Fitting an antibody to an acidic loop of a YjbQ family protein

How does an antibody hold a flexible-looking surface that mixes carboxylates with oily side chains? Acidic groups need hydrogen bonds or positive charges to replace the water they lose, while nonpolar groups need a close fit. A largely loop-built site on a YjbQ family protein from Chloroflexota poses both problems at once.

Target sequence: MGKFRFTALIQHTTFSVIINENEPLLIKDVQHFLERSAPKDAYYGHNDFELRTVSMRPNECPNGHAHCQHLILGTSEIVPVIDGNPLLGEFQRVFLVELDEPKPRQIAIQVMGL

Starting antibody Fv: VH: EVQLVESGGGLVQPGGSLRLSCAASGFTISDYSMHWVRQAPGKGLEWVASINSDVGLIYYADSVKGRFTISADTSKNTAYLQMNSLRAEDTAVYYCARLAKDRRYNTHYFDYWGQGTLVTVSS VL: DIQMTQSPSSLSASVGDRVTITCRASQSIYRYLAWYQQKPGKAPKLLIYSATTLQSGVPSRFSGSRSGTDFTLTISSLQPEDFATYYCQQKYFHLATFGQGTKVEIK

Folding the sequences together gives this model.
């Protein structure tokens, strides 16, 4: 029976991993908080395709809000595992959060011995 | 008030060249992205080219790449469209348009248009 | 490229009629859609931007709506000055594209 640590890294800047409570009204509160903090309907220089020249791709989309929300939520989480059990509090759950459009996403998972 | 006045249209033979001008007043052209939109007789609107002269960012429609060159002279507050290797399908009224600007939102629409200048490419 | 499919290509209507024109985008463009009115021999005039927002000075009988990639321009009670051609236009990225136009004619 081993002690491990799961490290999850999101390999995108518009997709996040967080630990929070799975309560439906709280989930709506979090969505409201993200929208209030970095609304989709706002000016972003990242979305200004008349000014932006760096990292332009053929299939760009206006996702400046998602990048800003990603900054708030973060890119990685760490969960200790003891005797095959994730060491999470009673109300803690791991969430994957799509901040932009649904699409294939990559997550790097590393398992390390303690 | 904001005005855009196109000029330089006319009759030209296939393979010829023509330079269109868009004189702007009531605003500074380098503060906006300036666009050319054309309309063939009896047809719909087709976007052609754009320039943001402040940062030098230029885009072209595939149908005109390599033949048309958009530019601006900020001292004259005027945008230009140099049209080379003209073809019959380039026959159109050419409009100059300003992309709207709003500090609160990214914009996507043209708030002011000129009255257009006719280019006819015919033998 | 994002294609805008506008329908109908033309319609006949009487003064006072409710007129509905639709545009469909080939992919999501959020609400980055505008509607223009064009009369013969004149430049297009902006009516609606951001799918639903009425431009200043445009009569309130004009309205826009969005359902996914489907966009609608409605004229609630057609007036004599509304006989014109209407275009939708998107600019989601740097490339602007227009619908094919809808000619509204007097019946």
């Amino acid at each position: 029976m081993g002690k491990f640590r799961f490290t999850a890294l999101i390999q995108h800047t518009t997709f996040s991993v967080i630990i929070n409570e799975n309560e439906p009204l709280l989930i709506k509160d979090v969505q409201h908080f993200l929208e209030r903090s970095a609304p989709k309907d706002a000016y972003y220089g990242h979305n200004d395709f008349e000014l932006r020249t760096v990292s332009m791709r053929p299939n760009e989309c206006p996702n400046g809000h998602a990048h800003c929300q990603h900054l708030i939520l973060g890119t990685s989480e760490i969960v200790p595992v003891i005797d095959g059990n994730p060491l999470l509090g009673e109300f803690q759950r791991v969430f994957l959060v799509e901040l932009d459009e649904p699409k294939p996403r990559q997550i790097a998972i590393q398992v390390m011995g303690l | 008030e904001v005005q855009l006045v196109e000029s330089g249209g006319g009759l030209v033979q296939p393979g010829g060249s023509l330079r269109l001008s868009c004189a702007a007043s009531g605003f500074t052209i380098s503060d906006y992205s300036m666009h050319w939109v054309r309309q063939a007789p009896g047809k719909g609107l087709e976007w052609v080219a754009s320039i943001n002269s402040d940062v030098g960012l230029i885009y072209y429609a595939d149908s005109v790449k390599g033949r048309f060159t958009i530019s601006a002279d900020t001292s004259k507050n005027t945008a230009y469209l140099q049209m080379n290797s003209l073809r019959a399908e380039d026959t159109a009224v050419y409009y100059c348009a300003r992309l709207a600007k709003d500090r609160r939102y990214n914009t996507h629409y043209f708030d002011y248009w000129g009255q257009g200048t006719l280019v006819t490419v015919s033998s | 490229d994002i294609q805008m499919t506008q329908s109908p290509s033309s319609l006949s209507a009487s003064v006072g009629d409710r007129v509905t024109i639709t545009c469909r985008a080939s992919q999501s463009i959020y609400r980055y859609l505008a509607w223009y009115q064009q009369k013969p021999g004149k430049a297009p005039k902006l009516l609606i931007y951001s799918a639903t927002t009425l431009q200043s000075g445009v009569p309130s009988r004009f309205s826009g709506s969005r359902s996914g990639t489907d966009f609608t321009l409605t004229i609630s009670s057609l007036q004599p000055e509304d006989f014109a051609t209407y275009y939708c236009q998107q600019k989601y990225f740097h490339l602007a594209t227009f619908g094919q136009g809808t000619k509204v004619e007097i019946k």

HC and LC denote the heavy and light chains, each numbered sequentially. All structures here are computed, and every binding outcome is inferred from them without measurement.

At the start, HC S33, HC N52, HC L99 and LC K91 surround target E50. HC Y105, LC Y30 and LC R31 meet target D41, while LC F93 rests against target F49, M56 and E60. Each mutant is compared with the reference, the best design up to that point.

What happens with HC L99Y in CDR-H3 and LC Y30W in CDR-L1?

Result: a predicted gain, and this mutant becomes the reference. HC Y99 lies against target E50 as the leucine did. LC W30 keeps contact with target K40 but gives up D41, including a hydrogen bond. Nearby, LC F93 trades target F49 and M56 for N59. These contacts do not readily explain the gain, and neither mutation can take sole credit.

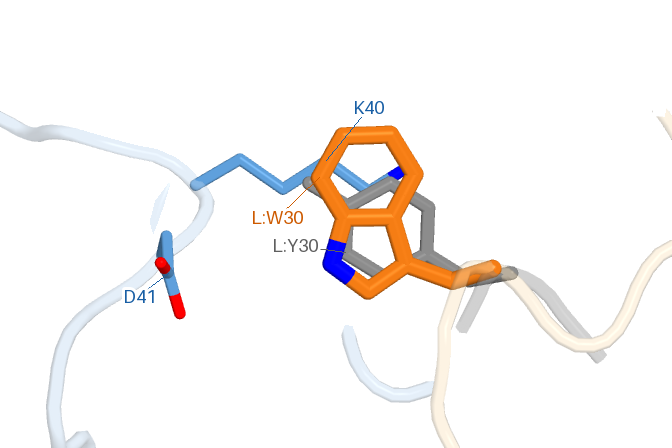
LC Y30W beside target K40 and D41, with the old side chain in gray, the new one in orange and target residues in blue. Throughout, dashed lines are the polar contacts of just the one model drawn; the description keeps to bonds found in a majority of the models.

How do HC V55Y in CDR-H2 and HC R104L in CDR-H3 fare?

Result: predicted affinity is lower, so the reference stands. HC Y55 still touches target L51, and HC L104 keeps the backbone hydrogen bond to target Y43. The losses lie elsewhere: HC S33 and L57 no longer pack against target E50, and HC Y59 loses its bond to the target F49 backbone. The larger ring may displace its neighbours.

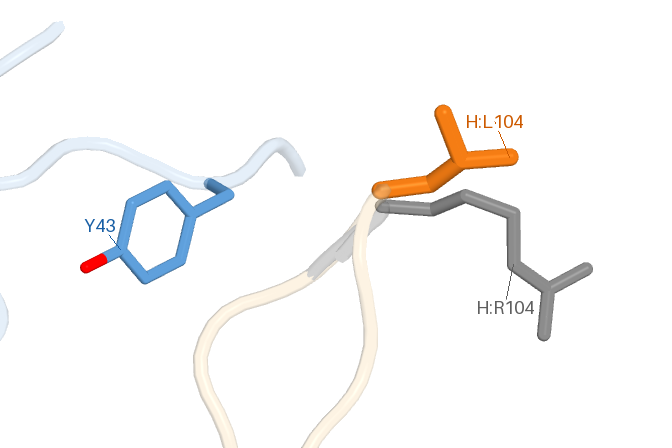
HC R104L beside target Y43.

What follows from HC S50D and HC L57S, both in CDR-H2?

Result: the pair is predicted to be very harmful and is dropped. No reliable complex is obtained, so only the old contacts can guide us. HC S50 sat at the edge of target E50, where an aspartate would probably be repelled. HC L57 covered target E50 and L51, which a small, polar serine is unlikely to do.

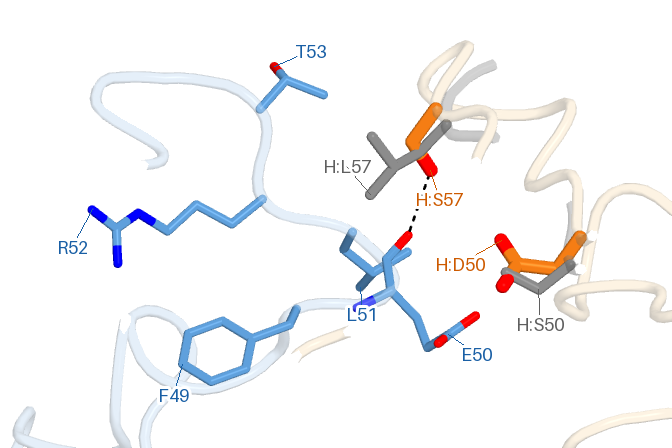
HC L57S and S50D near target F49, E50, L51, R52 and T53.

What of HC V55I in CDR-H2, the reversion LC W30Y, and LC F93G in CDR-L3?

Result: predicted affinity increases, and all three mutations enter the reference. HC I55 keeps the nonpolar contact with target L51, and LC Y30 recovers its hydrogen bond to target D41. Glycine removes the ring that lay along target N59, E60 and C61, and LC Y92 regains contact with C61. Less crowding may help, though the contributions cannot be separated.

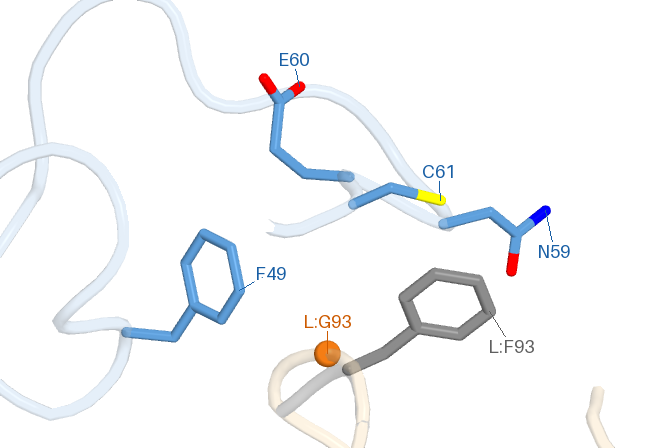
LC F93G near target F49, N59, E60 and C61.

How does the interface respond to HC S50R with LC Y30F?

Result: a predicted loss, leaving the reference unchanged. Where serine only grazed target E50, HC R50 forms a salt bridge and also bonds to the target F49 backbone. However, HC H35 loses its hydrogen bond to E50 and HC Y59 loses its own to F49, so arginine seems to displace existing partners. LC F30 still lies against target K40 and D41 but lacks the hydroxyl that bonded to D41.

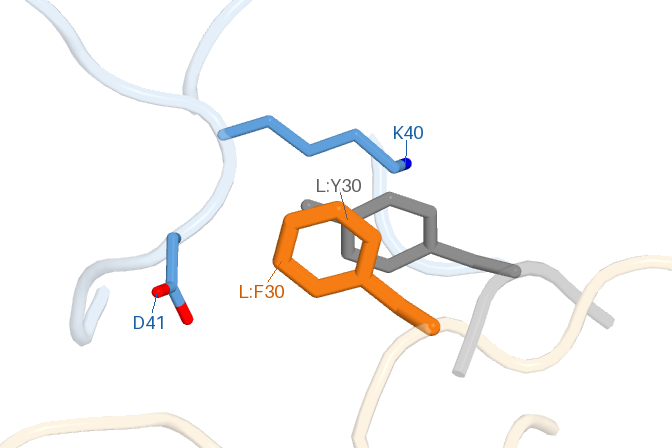
LC Y30F beside target K40 and D41.

What comes of HC Y105W in CDR-H3, with LC S28F and LC Y32F in CDR-L1?

Result: predicted affinity is far lower, and none is kept. Previously HC Y105 rested on target D41, LC Y32 rested on target P62, and LC S28 brushed target E101. The mutant cannot be placed with confidence. Added bulk or the missing hydroxyls could be responsible.

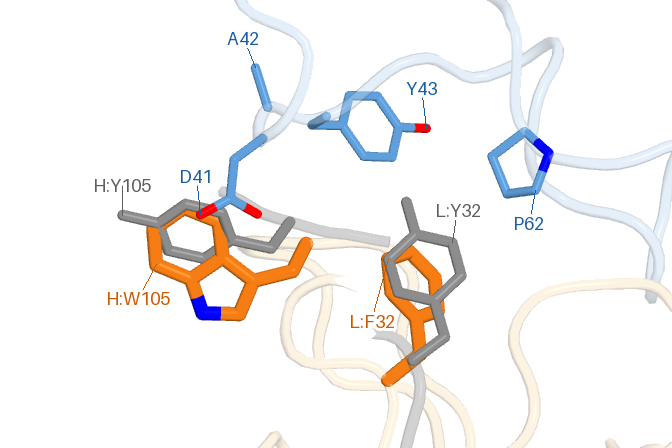
HC Y105W and LC Y32F near target D41, A42, Y43 and P62.

Where do HC S33H in CDR-H1 and LC R31E in CDR-L1 lead?

Result: to a large predicted loss, with no dependable pose, so the reference holds. HC S33 hydrogen-bonded to target E50 at close quarters, where a histidine ring may not fit. LC R31 formed a salt bridge with target D41, and glutamate would likely turn that attraction into repulsion.

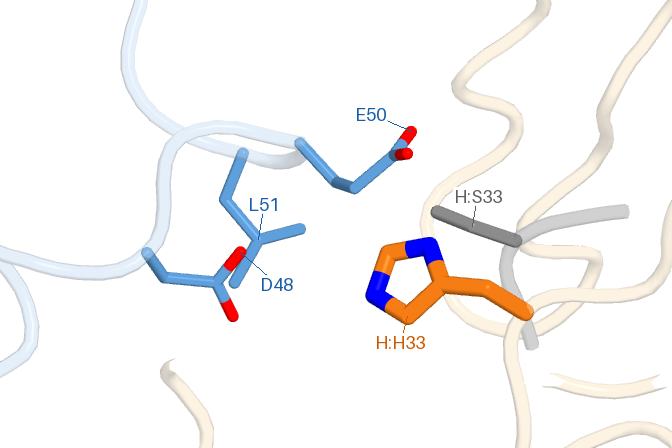
HC S33H near target D48, E50 and L51.

What is the effect of HC S33R together with HC R104K and HC N106R in CDR-H3?

Result: this mutant is far inferior by the score and is set aside. HC R33 does form a salt bridge with target E50. But HC K104 loses the backbone bond to target Y43, and HC R106, though still touching Y43, loses asparagine's contact with target N47 and its bond to the Y44 backbone. HC Y105 and LC Y30 also let go of target D41. Charge complementarity apparently cannot make up for a disrupted loop fit.

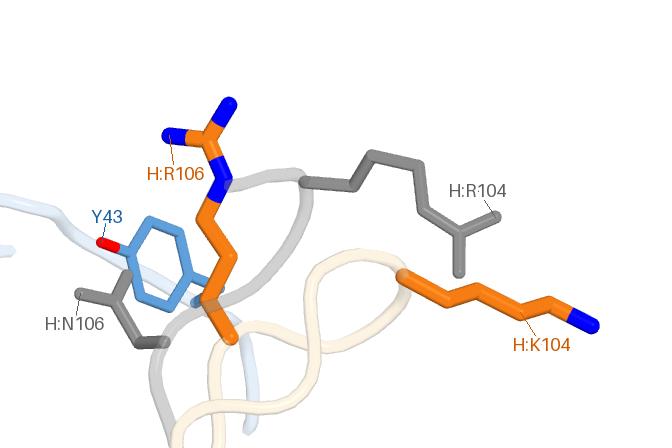
HC N106R and R104K near target Y43, with the old binder overlaid on the new pose.

How does HC I55M combine with HC Y105W?

Result: predicted affinity decreases sharply, and both are discarded. HC I55 had touched target L51 and HC Y105 target D41, but the new contacts are too uncertain to read. Both mutants carrying HC W105 have lost a clear pose, which casts suspicion on tryptophan, although it never appears alone.

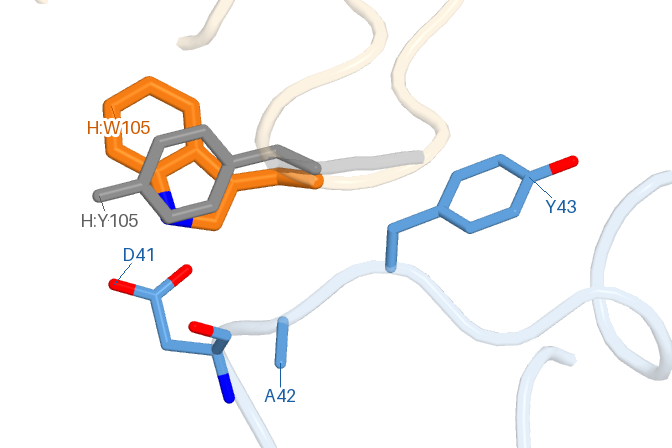
HC Y105W near target D41, A42 and Y43.

What about HC Y105L, HC N106A and LC G93D?

Result: the combination is predicted to be strongly harmful, and the reference stays. HC L105 only skims target D41, where tyrosine sat firmly. HC A106 makes a backbone bond with D41 but loses the asparagine's hold on target Y43, Y44 and N47. LC D93 makes little contact and brings a negative charge near target E60, which may add to the cost.

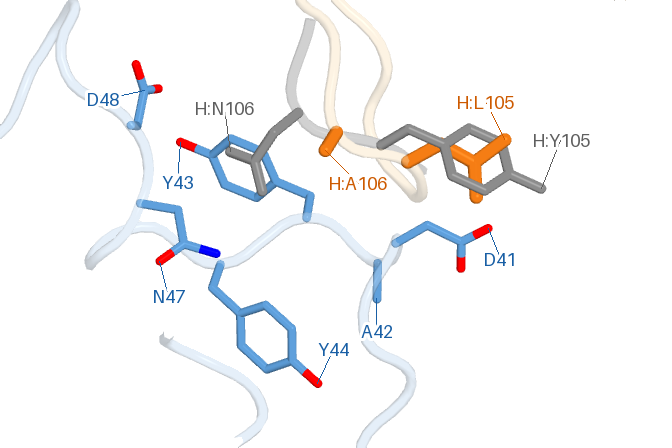
HC N106A and Y105L near target D41, Y43, Y44 and N47.

What do HC D102I in CDR-H3 and LC H94I in CDR-L3 do?

Result: together they are predicted to be harmless but no improvement, and they are not adopted. HC position 102 goes from a faint contact with target Y43 to no consistent contact. LC I94 settles against target F49 and M56, whereas histidine scarcely reached F49. The nonpolar match looks sensible, but its effect may be small or offset by the other mutation.

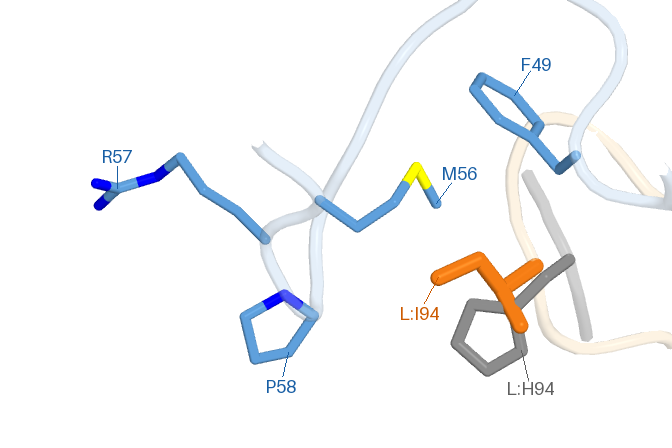
LC H94I near target F49, M56, R57 and P58.

How does HC Y105I fare alongside LC Y30F?

Result: predicted affinity is about the same, so the reference is retained. HC I105 has only a light touch on target D41, and LC F30 keeps its packing but loses the hydrogen bond to D41. Neither tyrosine appears essential. This also suggests that HC S50R caused the earlier loss in which LC Y30F took part.

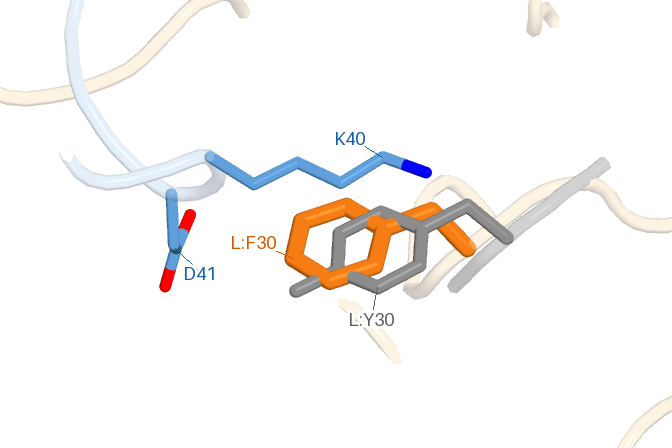
LC Y30F with target K40 and D41.

What happens when HC H35M in CDR-H1 accompanies HC Y99R?

Result: a predicted loss, and neither is carried forward. HC R99 replaces tyrosine's packing on target E50 with salt bridges to target D48 and E50. Methionine cannot reproduce the hydrogen bond from HC H35 to E50, and the bond from HC S33 disappears too. The existing neutral donors may suit this carboxylate better than an added charge.

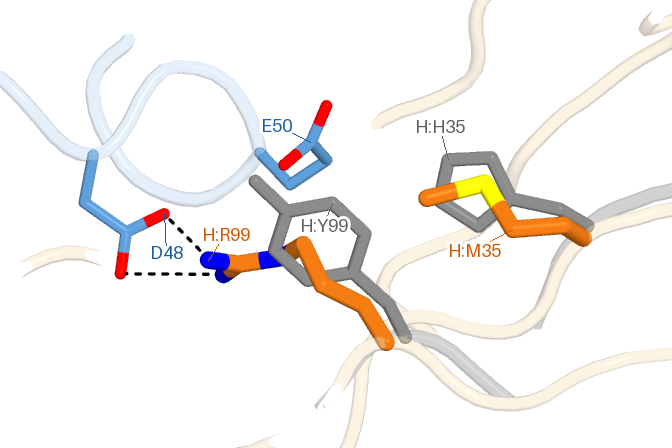
HC Y99R and H35M near target D48 and E50.

What follows from pairing LC R31K with LC H94I?

Result: predicted affinity is higher, and this mutant is the new reference. LC K31 preserves the salt bridge to target D41, although arginine's packing there is lost and LC Y30 no longer reaches D41. LC I94 replaces histidine's marginal contact with packing against target F49, M56 and P58. Covering this patch plausibly helps, but LC H94I gave no gain with HC D102I, so the credit stays with the pair.

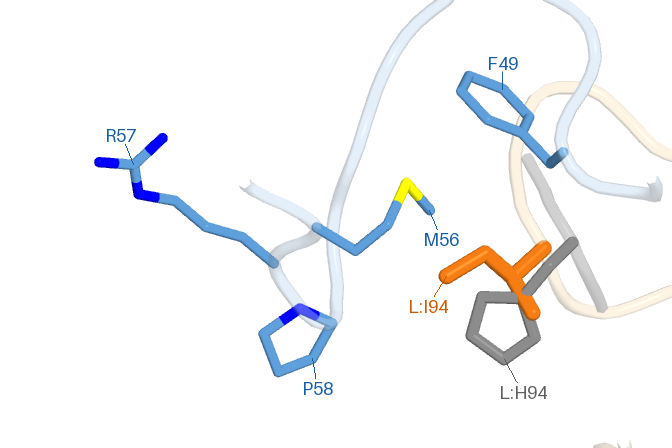
LC H94I with target F49, M56, R57 and P58.

What is the outcome of HC Y59R in CDR-H2 with HC Y105R?

Result: no appreciable predicted change, and the reference remains. HC R59 keeps the hydrogen bond to the target F49 backbone and adds one to target R52. HC R105 swaps packing on target D41 for a salt bridge and touches target A42. The cost of taking charged groups out of water may cancel the benefit.

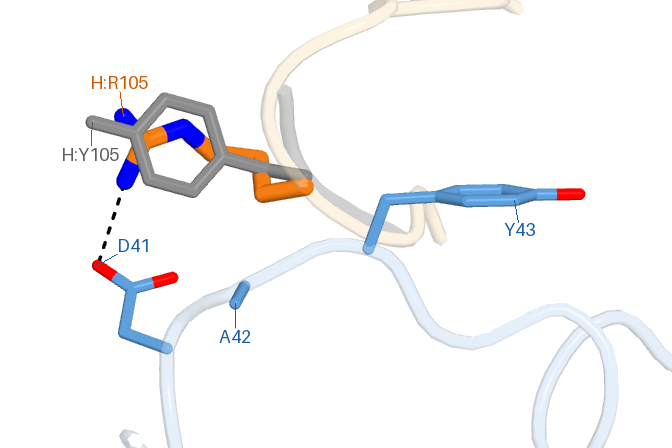
HC Y105R near target D41, A42 and Y43.

How do HC Y59L, HC Y105V and LC Y32R fare together?

Result: the mutant is inferior by the score and is not kept. Leucine has no side-chain donor, so HC position 59 loses its bond to the target F49 backbone. HC V105 hardly reaches target D41, LC R32 still lies against target P62, and LC Y30 regains D41. Since isoleucine was tolerated at HC position 105 with similarly light contact, the lost backbone bond or the new LC arginine is a likelier cause.

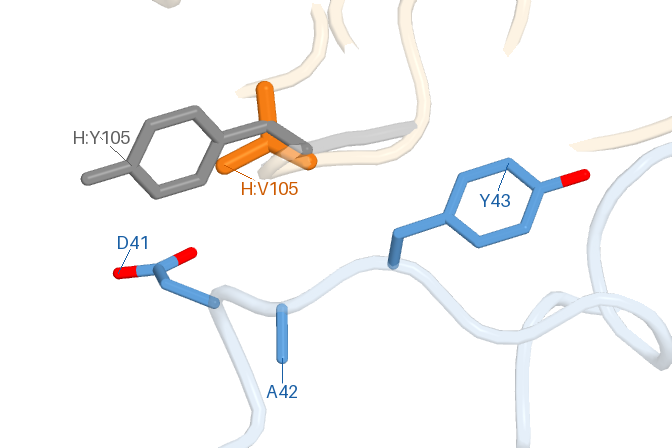
HC Y105V near target D41, A42 and Y43.

What comes of HC S33Q, HC H35V and HC N106M?

Result: predicted affinity falls steeply, and the reference is unchanged. No trustworthy pose emerges. The mutations replace the serine and histidine that bonded to target E50 and the asparagine that bonded to the target Y44 backbone. Valine and methionine cannot supply those bonds, and glutamine may be too long to stand in for serine.

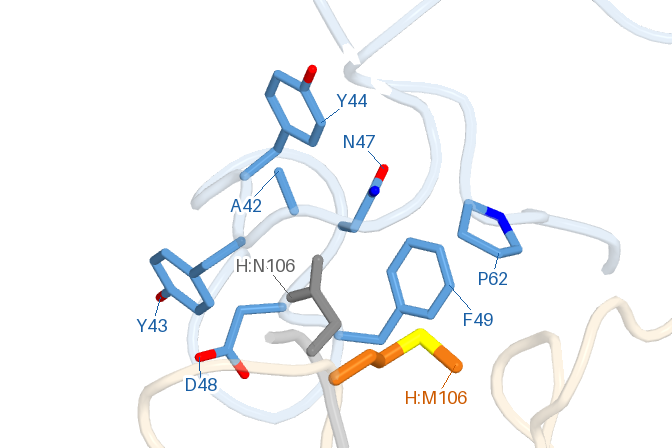
HC N106M near target Y43, Y44, N47 and D48.

The best design overall carries HC V55I and L99Y with LC R31K, F93G and H94I. It is far superior to the start by the score, and its predicted interface is moderately confident.

Final antibody Fv: VH: EVQLVESGGGLVQPGGSLRLSCAASGFTISDYSMHWVRQAPGKGLEWVASINSDIGLIYYADSVKGRFTISADTSKNTAYLQMNSLRAEDTAVYYCARYAKDRRYNTHYFDYWGQGTLVTVSS VL: DIQMTQSPSSLSASVGDRVTITCRASQSIYKYLAWYQQKPGKAPKLLIYSATTLQSGVPSRFSGSRSGTDFTLTISSLQPEDFATYYCQQKYGILATFGQGTKVEIK

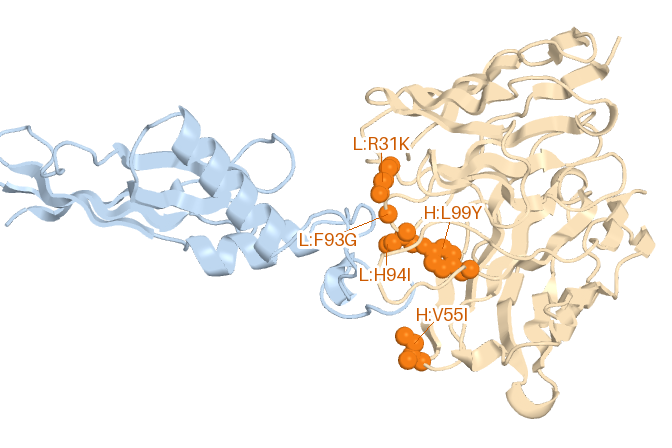
The final complex, with the target in pale blue, the binder in pale orange and side chains that differ from the start as orange spheres.

What, then, does this target want? Because the mutations came in groups, the lessons are inferences. Around target E50, the predictions favor compact hydrogen-bond donors at HC S33, H35 and N52, a salt bridge from LC K91, and packing from HC Y99 and L57. They also favor HC N106 against the target Y43 to N47 stretch, a donor at HC position 59 for the target F49 backbone, and a positive charge at LC position 31 for target D41.

The favored nonpolar contacts are HC I55 on target L51, LC Y32 and Y92 on target P62, and LC I94 on target F49, M56 and P58, with glycine at LC position 93.

The predictions argue against acidic side chains facing target D41 or E50, and against replacing HC S33, H35 or N106. HC position 105 can accept tyrosine, isoleucine or arginine, but tryptophan is suspect. Extra arginines around target E50 are also best avoided: each made a modelled salt bridge, yet each came with lost hydrogen bonds and lower predicted affinity.